# Fitting a nanobody to a COQ10 START domain

A lone tryptophan stood out in a largely helical site on the target, Coenzyme Q-binding protein COQ10 START domain-containing protein. The binder was a 113-residue nanobody, numbered here sequentially. However plausible, all structures and binding effects below were computed, not measured.

Target sequence: MPPGDRCAISRRPDCNAATVRSALRIRMDAPLERVFALAADVERWPEWLPHYRYVRRLPNRAGERRFAMGARRGPIPVRWEAIQRPHPSEGVIEFEHTGGVTRGMQVAWRLSQGDDGVDVTIEHQLSLKWPVIGELVASWVIGPQFVEAIARRTLRRIKQLSEDGLGARADEAAL

Starting nanobody: DVQLQASGGGSVQAGGSLRLSCVASQNISSFFLMGWYRQVPGSQRERVALISDERTEYAGSVEGRFTISRDNAKNSIYLQMNNLKPEDSAVYYCRAINLGDYWGQGTQVTVSS

Backbone model:
């Protein structure tokens, strides 16, 4: 199911040649709209997710949700800016990285109601091309790997939060 | 602890209007997502309308007839229901979501033909 052999989400003229995609998947035993709200409310993430140092709303043009975000992977800080586009009725949250080491990255959270919970997929899309591939390899290989590791930890923590807030039904869930 | 108090239900003839209110026990700016849902006995609860600080969304069956709104000063959201039809009869619940996920007790809406 990787979209690598399809240009379904890319509008670039040569999308099949230079686009790198990855996906992280997890199941959460919680209502879809609860998972959506926790995943979309990024300004609260530093309160809930220990690997986030800050999320600050940037001055925005009307209707834009722009943020400066800082997190850690171990001792290493990672900073970026992004525009977020939540789509509650579709269960989709999109991010476009507009600044920092991961500028140009497209991220989509896709939430799908299953029989045993909500399937959550985070897709990362990265274009590997101009200005110079050699200079970008070092920056983009290191930066995207750090963002993907942060995203994996974010998914695990949101799973815990979403299931534990409703874990009163189980009584045995722990934080 | 968060409490949501829904009110404003009642009986009305088809074509009429009602306005539902949901008052929260805390500042509603703390909720990322709020909304109205409805349930007919024997059916699953269905989404009617959602509101966040950037957008509103409606079920197709009510779009154009219902309007969700928010009044932060009164810690309330509302559902203005116009041109009501018998199929709109249900118990209506408000919901608010942040780190927690909270439901009101519901208010009955009955639309007679």
């Amino acid at each position: 199911m990787p979209p690598g052999d399809r240009c379904a989400i890319s509008r670039r003229p040569d999308c099949n040649a230079a686009t790198v995609r990855s996906a992280l998947r997890i199941r959460m035993d919680a209502p879809l709209e609860r998972v959506f709200a926790l995943a979309a409310d990024v300004e609260r993430w530093p309160e809930w997710l220990p690997h986030y140092r800050y999320v600050r709303r940037l001055p925005n043009r009307a209707g834009e949700r722009r943020f400066a975000m800082g997190a850690r992977r171990g001792p290493i800080p990672v900073r970026w800016e992004a525009i977020q586009r939540p789509h509650p009725s579709e269960g989709v949250i999109e991010f476009e990285h507009t600044g920092g080491v991961t500028r140009g990255m497209q991220v989509a959270w896709r939430l799908s109601q299953g029989d045993d919970g909500v399937d959550v997929t985070i897709e990362h899309q990265l274009s590997l091309k101009w200005p110079v591939i050699g200079e970008l390899v070092a920056s983009w290989v290191i930066g995207p790997q750090f963002v993907e590791a942060i995203a994996r930890r974010t998914l695990r923590r949101i799973k815990q939060l979403s299931e534990d807030g409703l874990g009163a039904r189980a009584d045995e869930a722990a934080l | 602890d968060v409490q949501l108090q829904a009110s404003g239900g009642g009986s009305v003839q088809a074509g009429g209007s009602l306005r539902l209110s949901c008052v929260a026990s805390q500042n509603i700016s703390s909720f990322f997502l709020m909304g109205w849902y409805r349930q007919v006995p024997g059916s699953q609860r269905e989404r009617v309308a959602l509101i966040s600080d950037e957008r509103t969304e409606y079920a197709g069956s009510v779009e154009g007839r219902f309007t969700i709104s928010r009044d932060n000063a009164k810690n309330s959201i509302y559902l203005q229901m116009n041109n009501l039809k018998p199929e709109d009869s249900a118990v209506y619940y408000c919901r608010a979501i942040n780190l927690g996920d909270y439901w009101g007790q519901g208010t009955q809406v009955t639309v007679s033909s």

Every swap was made in the binder, on the best design so far, called the template.

## 1. F32Y

In CDR1, F32 lay against target F36, A37, A40 and D41. Under F32Y, the interface was predicted to weaken. Tyrosine kept the same neighbours, so the contacts did not explain the loss.

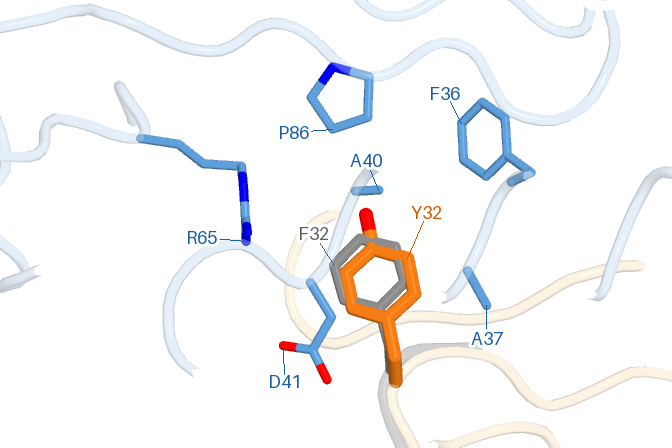
F32Y, with the old side chain gray, the new one orange, and target residues including F36, A37, A40 and D41 blue. In every panel, a dashed line is a polar contact in that particular model; a bond that most other predictions lack is treated as absent in the text.

## 2. S30R, F32Y, L33F, E57V

Flanking F32, S30 grazed target R44, and L33 grazed target E33 and A37. In CDR2, E57 met target P88 and hydrogen-bonded to S89. The complex was expected to form more readily, and this variant became the template.

F33 now rested against target F36, A37 and P88, and binder R55 also reached P88. Y32 kept its position's partners, V57 touched target P88 and S89 without hydrogen bonds, and R30 found no lasting partner. Better nonpolar burial may have helped, but no swap could be credited individually.

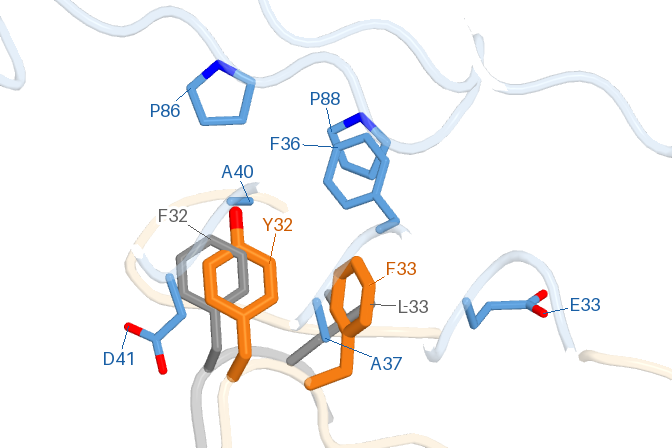
F32Y and L33F beside target F36, A37, A40 and P88.

## 3. V57F

V57 sat against target loop residues P88 and S89. With V57F, the modelled binder held the target less firmly. Phenylalanine retained only P88, and binder R55 lost its own contact with that proline, suggesting that the ring crowded this corner.

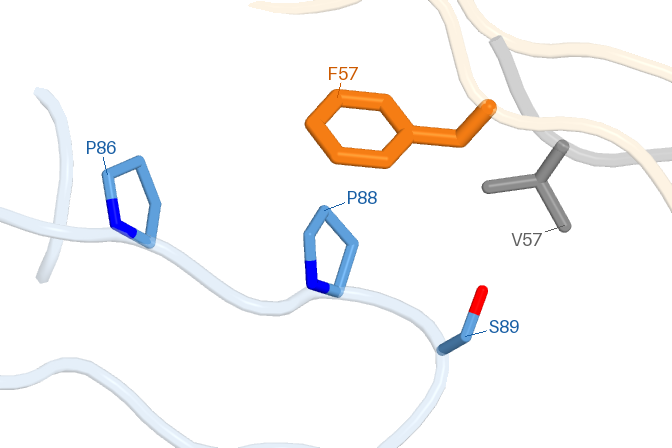
V57F beside target P86, P88 and S89.

## 4. D101V

In CDR3, D101 skimmed target P31, R34 and R169. The D101V variant was predicted to bind less strongly than the template. Valine met target R34 and A168, binder Y37 hydrogen-bonded to target E33, and binder W103 reached target L175. These added contacts left the decline unexplained.

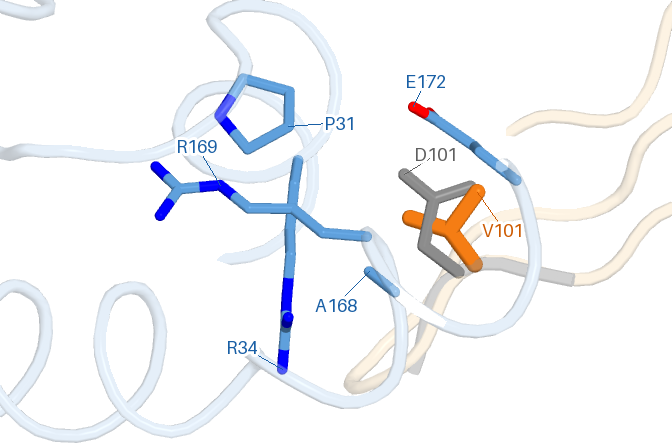
D101V beside target P31, R34, A168 and R169.

## 5. F33H, L99W, G100D, D101I

F33 covered target F36, A37 and P88. In CDR3, L99 touched target L38, W48 and L161 while its backbone hydrogen-bonded to R34; G100 and D101 were peripheral. Under these swaps, the computed interface became far weaker. No reliable binding geometry emerged, perhaps because histidine was too polar or tryptophan too bulky.

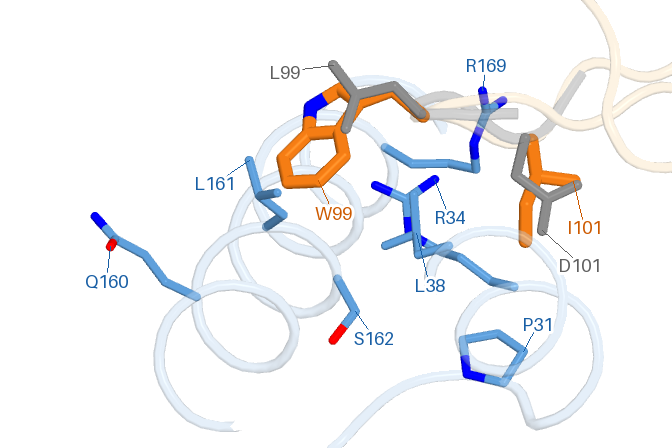
L99W and D101I overlaid on the template's pose, near target R34, L38 and L161.

## 6. L50F, I97Y, N98F, D101Y

I97 in CDR3 leaned on target E33, which L50 in CDR2 only brushed; N98 and D101 grazed target R34. The complex was expected to form far less readily. Its arrangement was uncertain, and four new aromatic rings may have exceeded the available room.

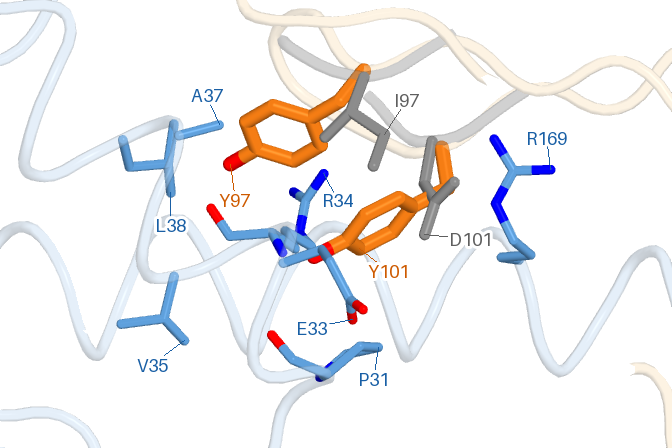
I97Y and D101Y overlaid on the template's pose, near target E33, R34 and R169.

## 7. Y32S, D53N, I97V, Y102W

Y32 lay along the target helix around A37, and I97 met target E33. D53 lacked a steady partner, while Y102 skimmed target R169. With these swaps, the modelled binder held on far less firmly. It could not be placed reliably, possibly because shrinking positions 32 and 97 removed supporting surface.

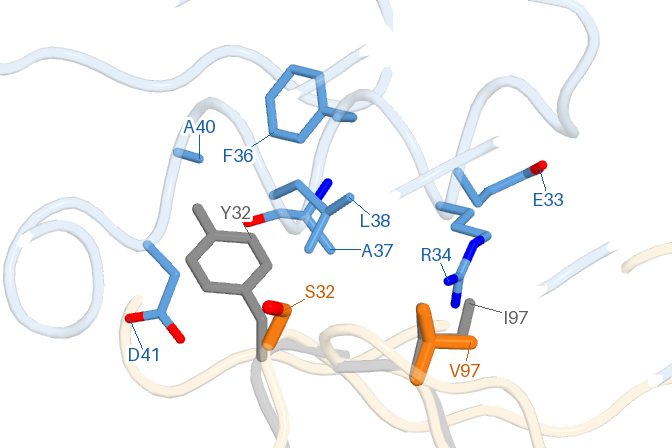
Y32S and I97V overlaid on the template's pose, near target E33, F36 and A37.

## 8. F33T, R95K, L99I, D101P

F33 and L99 occupied the target's nonpolar patches, while R95 and D101 lightly touched target P31. This variant was predicted to bind far less strongly than the template. Its contacts were unresolved; losing the ring or constraining CDR3 with proline could have contributed.

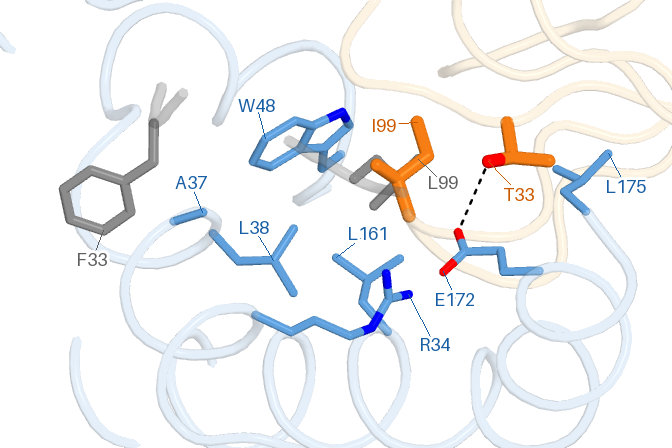
L99I and F33T with target R34, A37, L38 and W48.

## 9. F33Y, R55S, L99I, Y102K

F33 and R55 both touched target P88, and R55, in CDR2, hydrogen-bonded to the target's P86 backbone. L99 met target W48, and Y102 grazed target R169. Under these swaps, the predicted interface weakened greatly. No dependable placement remained; a buried hydroxyl or isoleucine's different branching might have spoiled the fit.

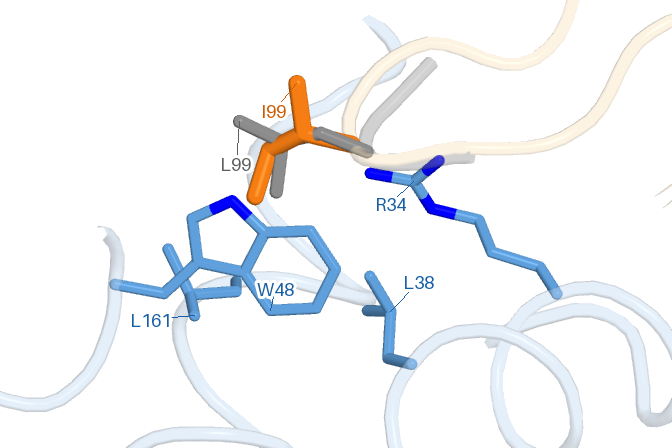
L99I beside target R34, L38, W48 and L161.

## 10. F33V

F33 bridged the target's helical F36 and A37 and its P88. After F33V, the complex was expected to form far less readily. This swap alone left the binding geometry uncertain. Valine is also hydrophobic, so the position probably needed reach and a broad surface as well.

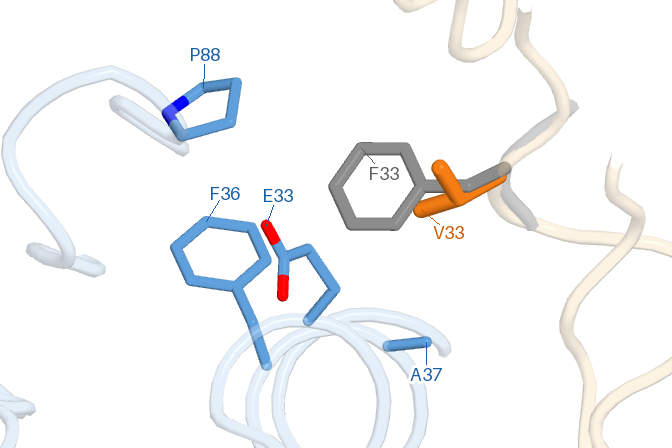
F33V overlaid on the template's pose, near target E33, F36, A37 and P88.

## 11. Y32D, F33Y, L50S, R55G

Y32 and F33 shared target F36 and A37, L50 brushed target E33, and R55 engaged target P86 and P88. With these swaps, the binder's computed hold was far looser. No trustworthy arrangement appeared. Lost packing and a new carboxylate near target D41 were both plausible causes.

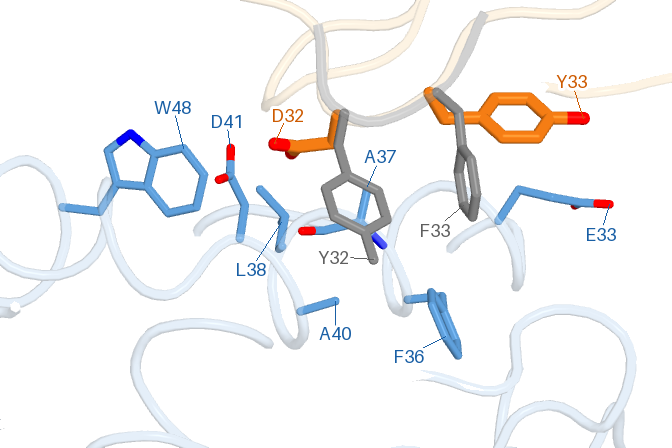
Y32D and F33Y overlaid on the template's pose, near target F36, A37 and D41.

## 12. N98G

In CDR3, N98 made only glancing contact with target R34 and L38. The N98G variant was predicted to bind more strongly than the template, and replaced it. Glycine's contacts were equally faint and offered no explanation, though its backbone freedom may have eased the loop between I97 and L99.

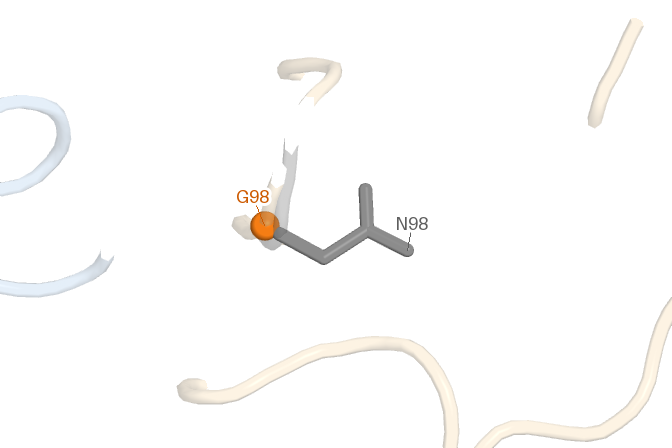
N98G, with no target residue near enough to draw.

## 13. Y32N, R55E, I97L, G100D

Y32 rested on the target helix, and R55 on target P86 and P88. I97 met target E33 and R34, the latter also grazed by G100. Under these swaps, the modelled interface became much weaker. Contacts could not be assigned, but the lost ring or added negative charge may have mattered.

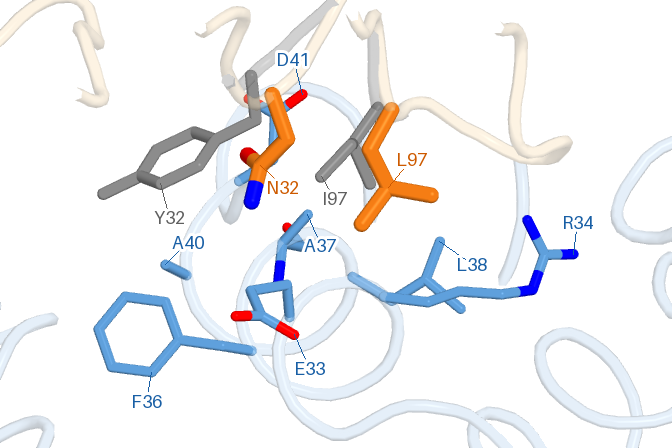
Y32N and I97L overlaid on the template's pose, near target E33, R34, F36 and D41.

## 14. R55N

R55 hydrogen-bonded to the target's P86 backbone and lay against P88. After R55N, the complex was expected to form more readily, and the swap entered the template. Asparagine kept the P88 contact but lost the bond. Restraining a long, flexible arginine may have cost more than that bond repaid.

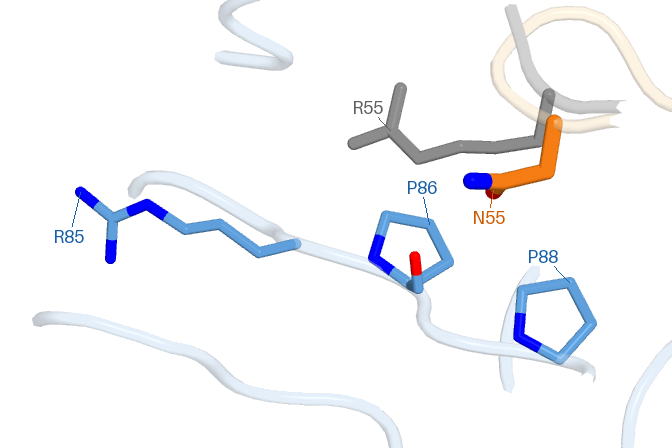
R55N beside target R85, P86 and P88.

## 15. F33Y, R95M, L99M, D101Y

F33 covered target F36, A37 and P88, and L99 engaged target R34 and W48; R95 and D101 made marginal contacts. With these swaps, the binder was predicted to hold far less firmly. Its placement was unclear. Every variant containing F33Y fared badly, hinting at an unwelcome hydroxyl, but that swap was never tried alone.

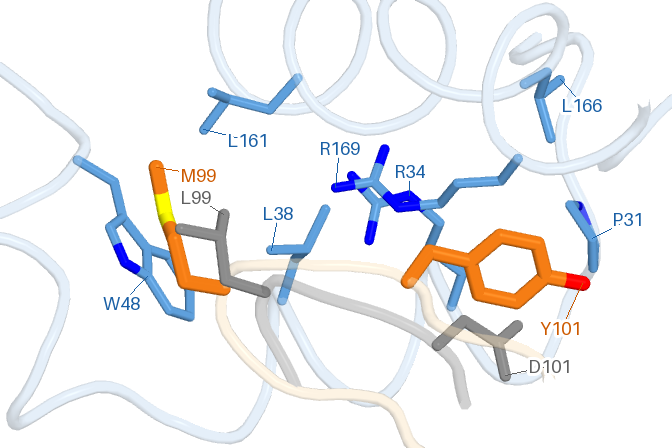
L99M and D101Y beside target R34, W48, L161 and R169.

## What the target wanted

The best design came from variant 14 and carried S30R, F32Y, L33F, R55N, E57V and N98G. Its predicted binding far surpassed that of the starting nanobody.

Final nanobody: DVQLQASGGGSVQAGGSLRLSCVASQNISRFYFMGWYRQVPGSQRERVALISDENTVYAGSVEGRFTISRDNAKNSIYLQMNNLKPEDSAVYYCRAIGLGDYWGQGTQVTVSS

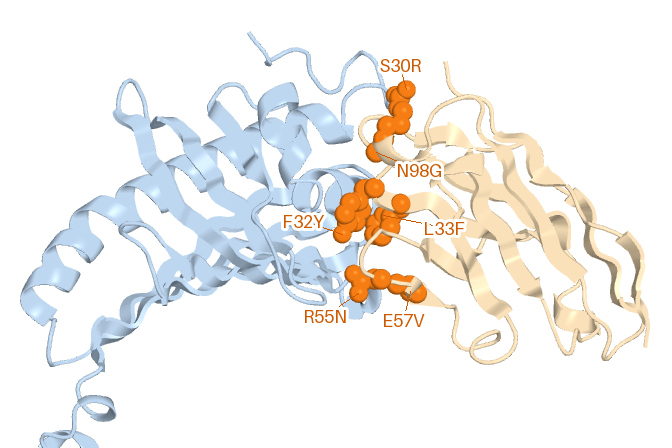
The final complex, with the target pale blue, the binder pale orange and changed side chains as orange spheres.

The predictions favored aromatic rings at binder positions 32 and 33 over target F36 and A37, with the clearest evidence for phenylalanine at 33. Beside target P88, they preferred compact side chains: asparagine at 55 and valine at 57.

In CDR3, they favored glycine at 98, between aliphatic I97, against target E33 and R34, and L99, against target W48. Framework R47 retained a salt bridge to target E33. None of these three contact residues was varied alone.

The predictions argued against valine at 33 or 101, phenylalanine at 57, and remodelling several CDR3 positions at once. Extra contacts did not by themselves bring stronger predicted binding.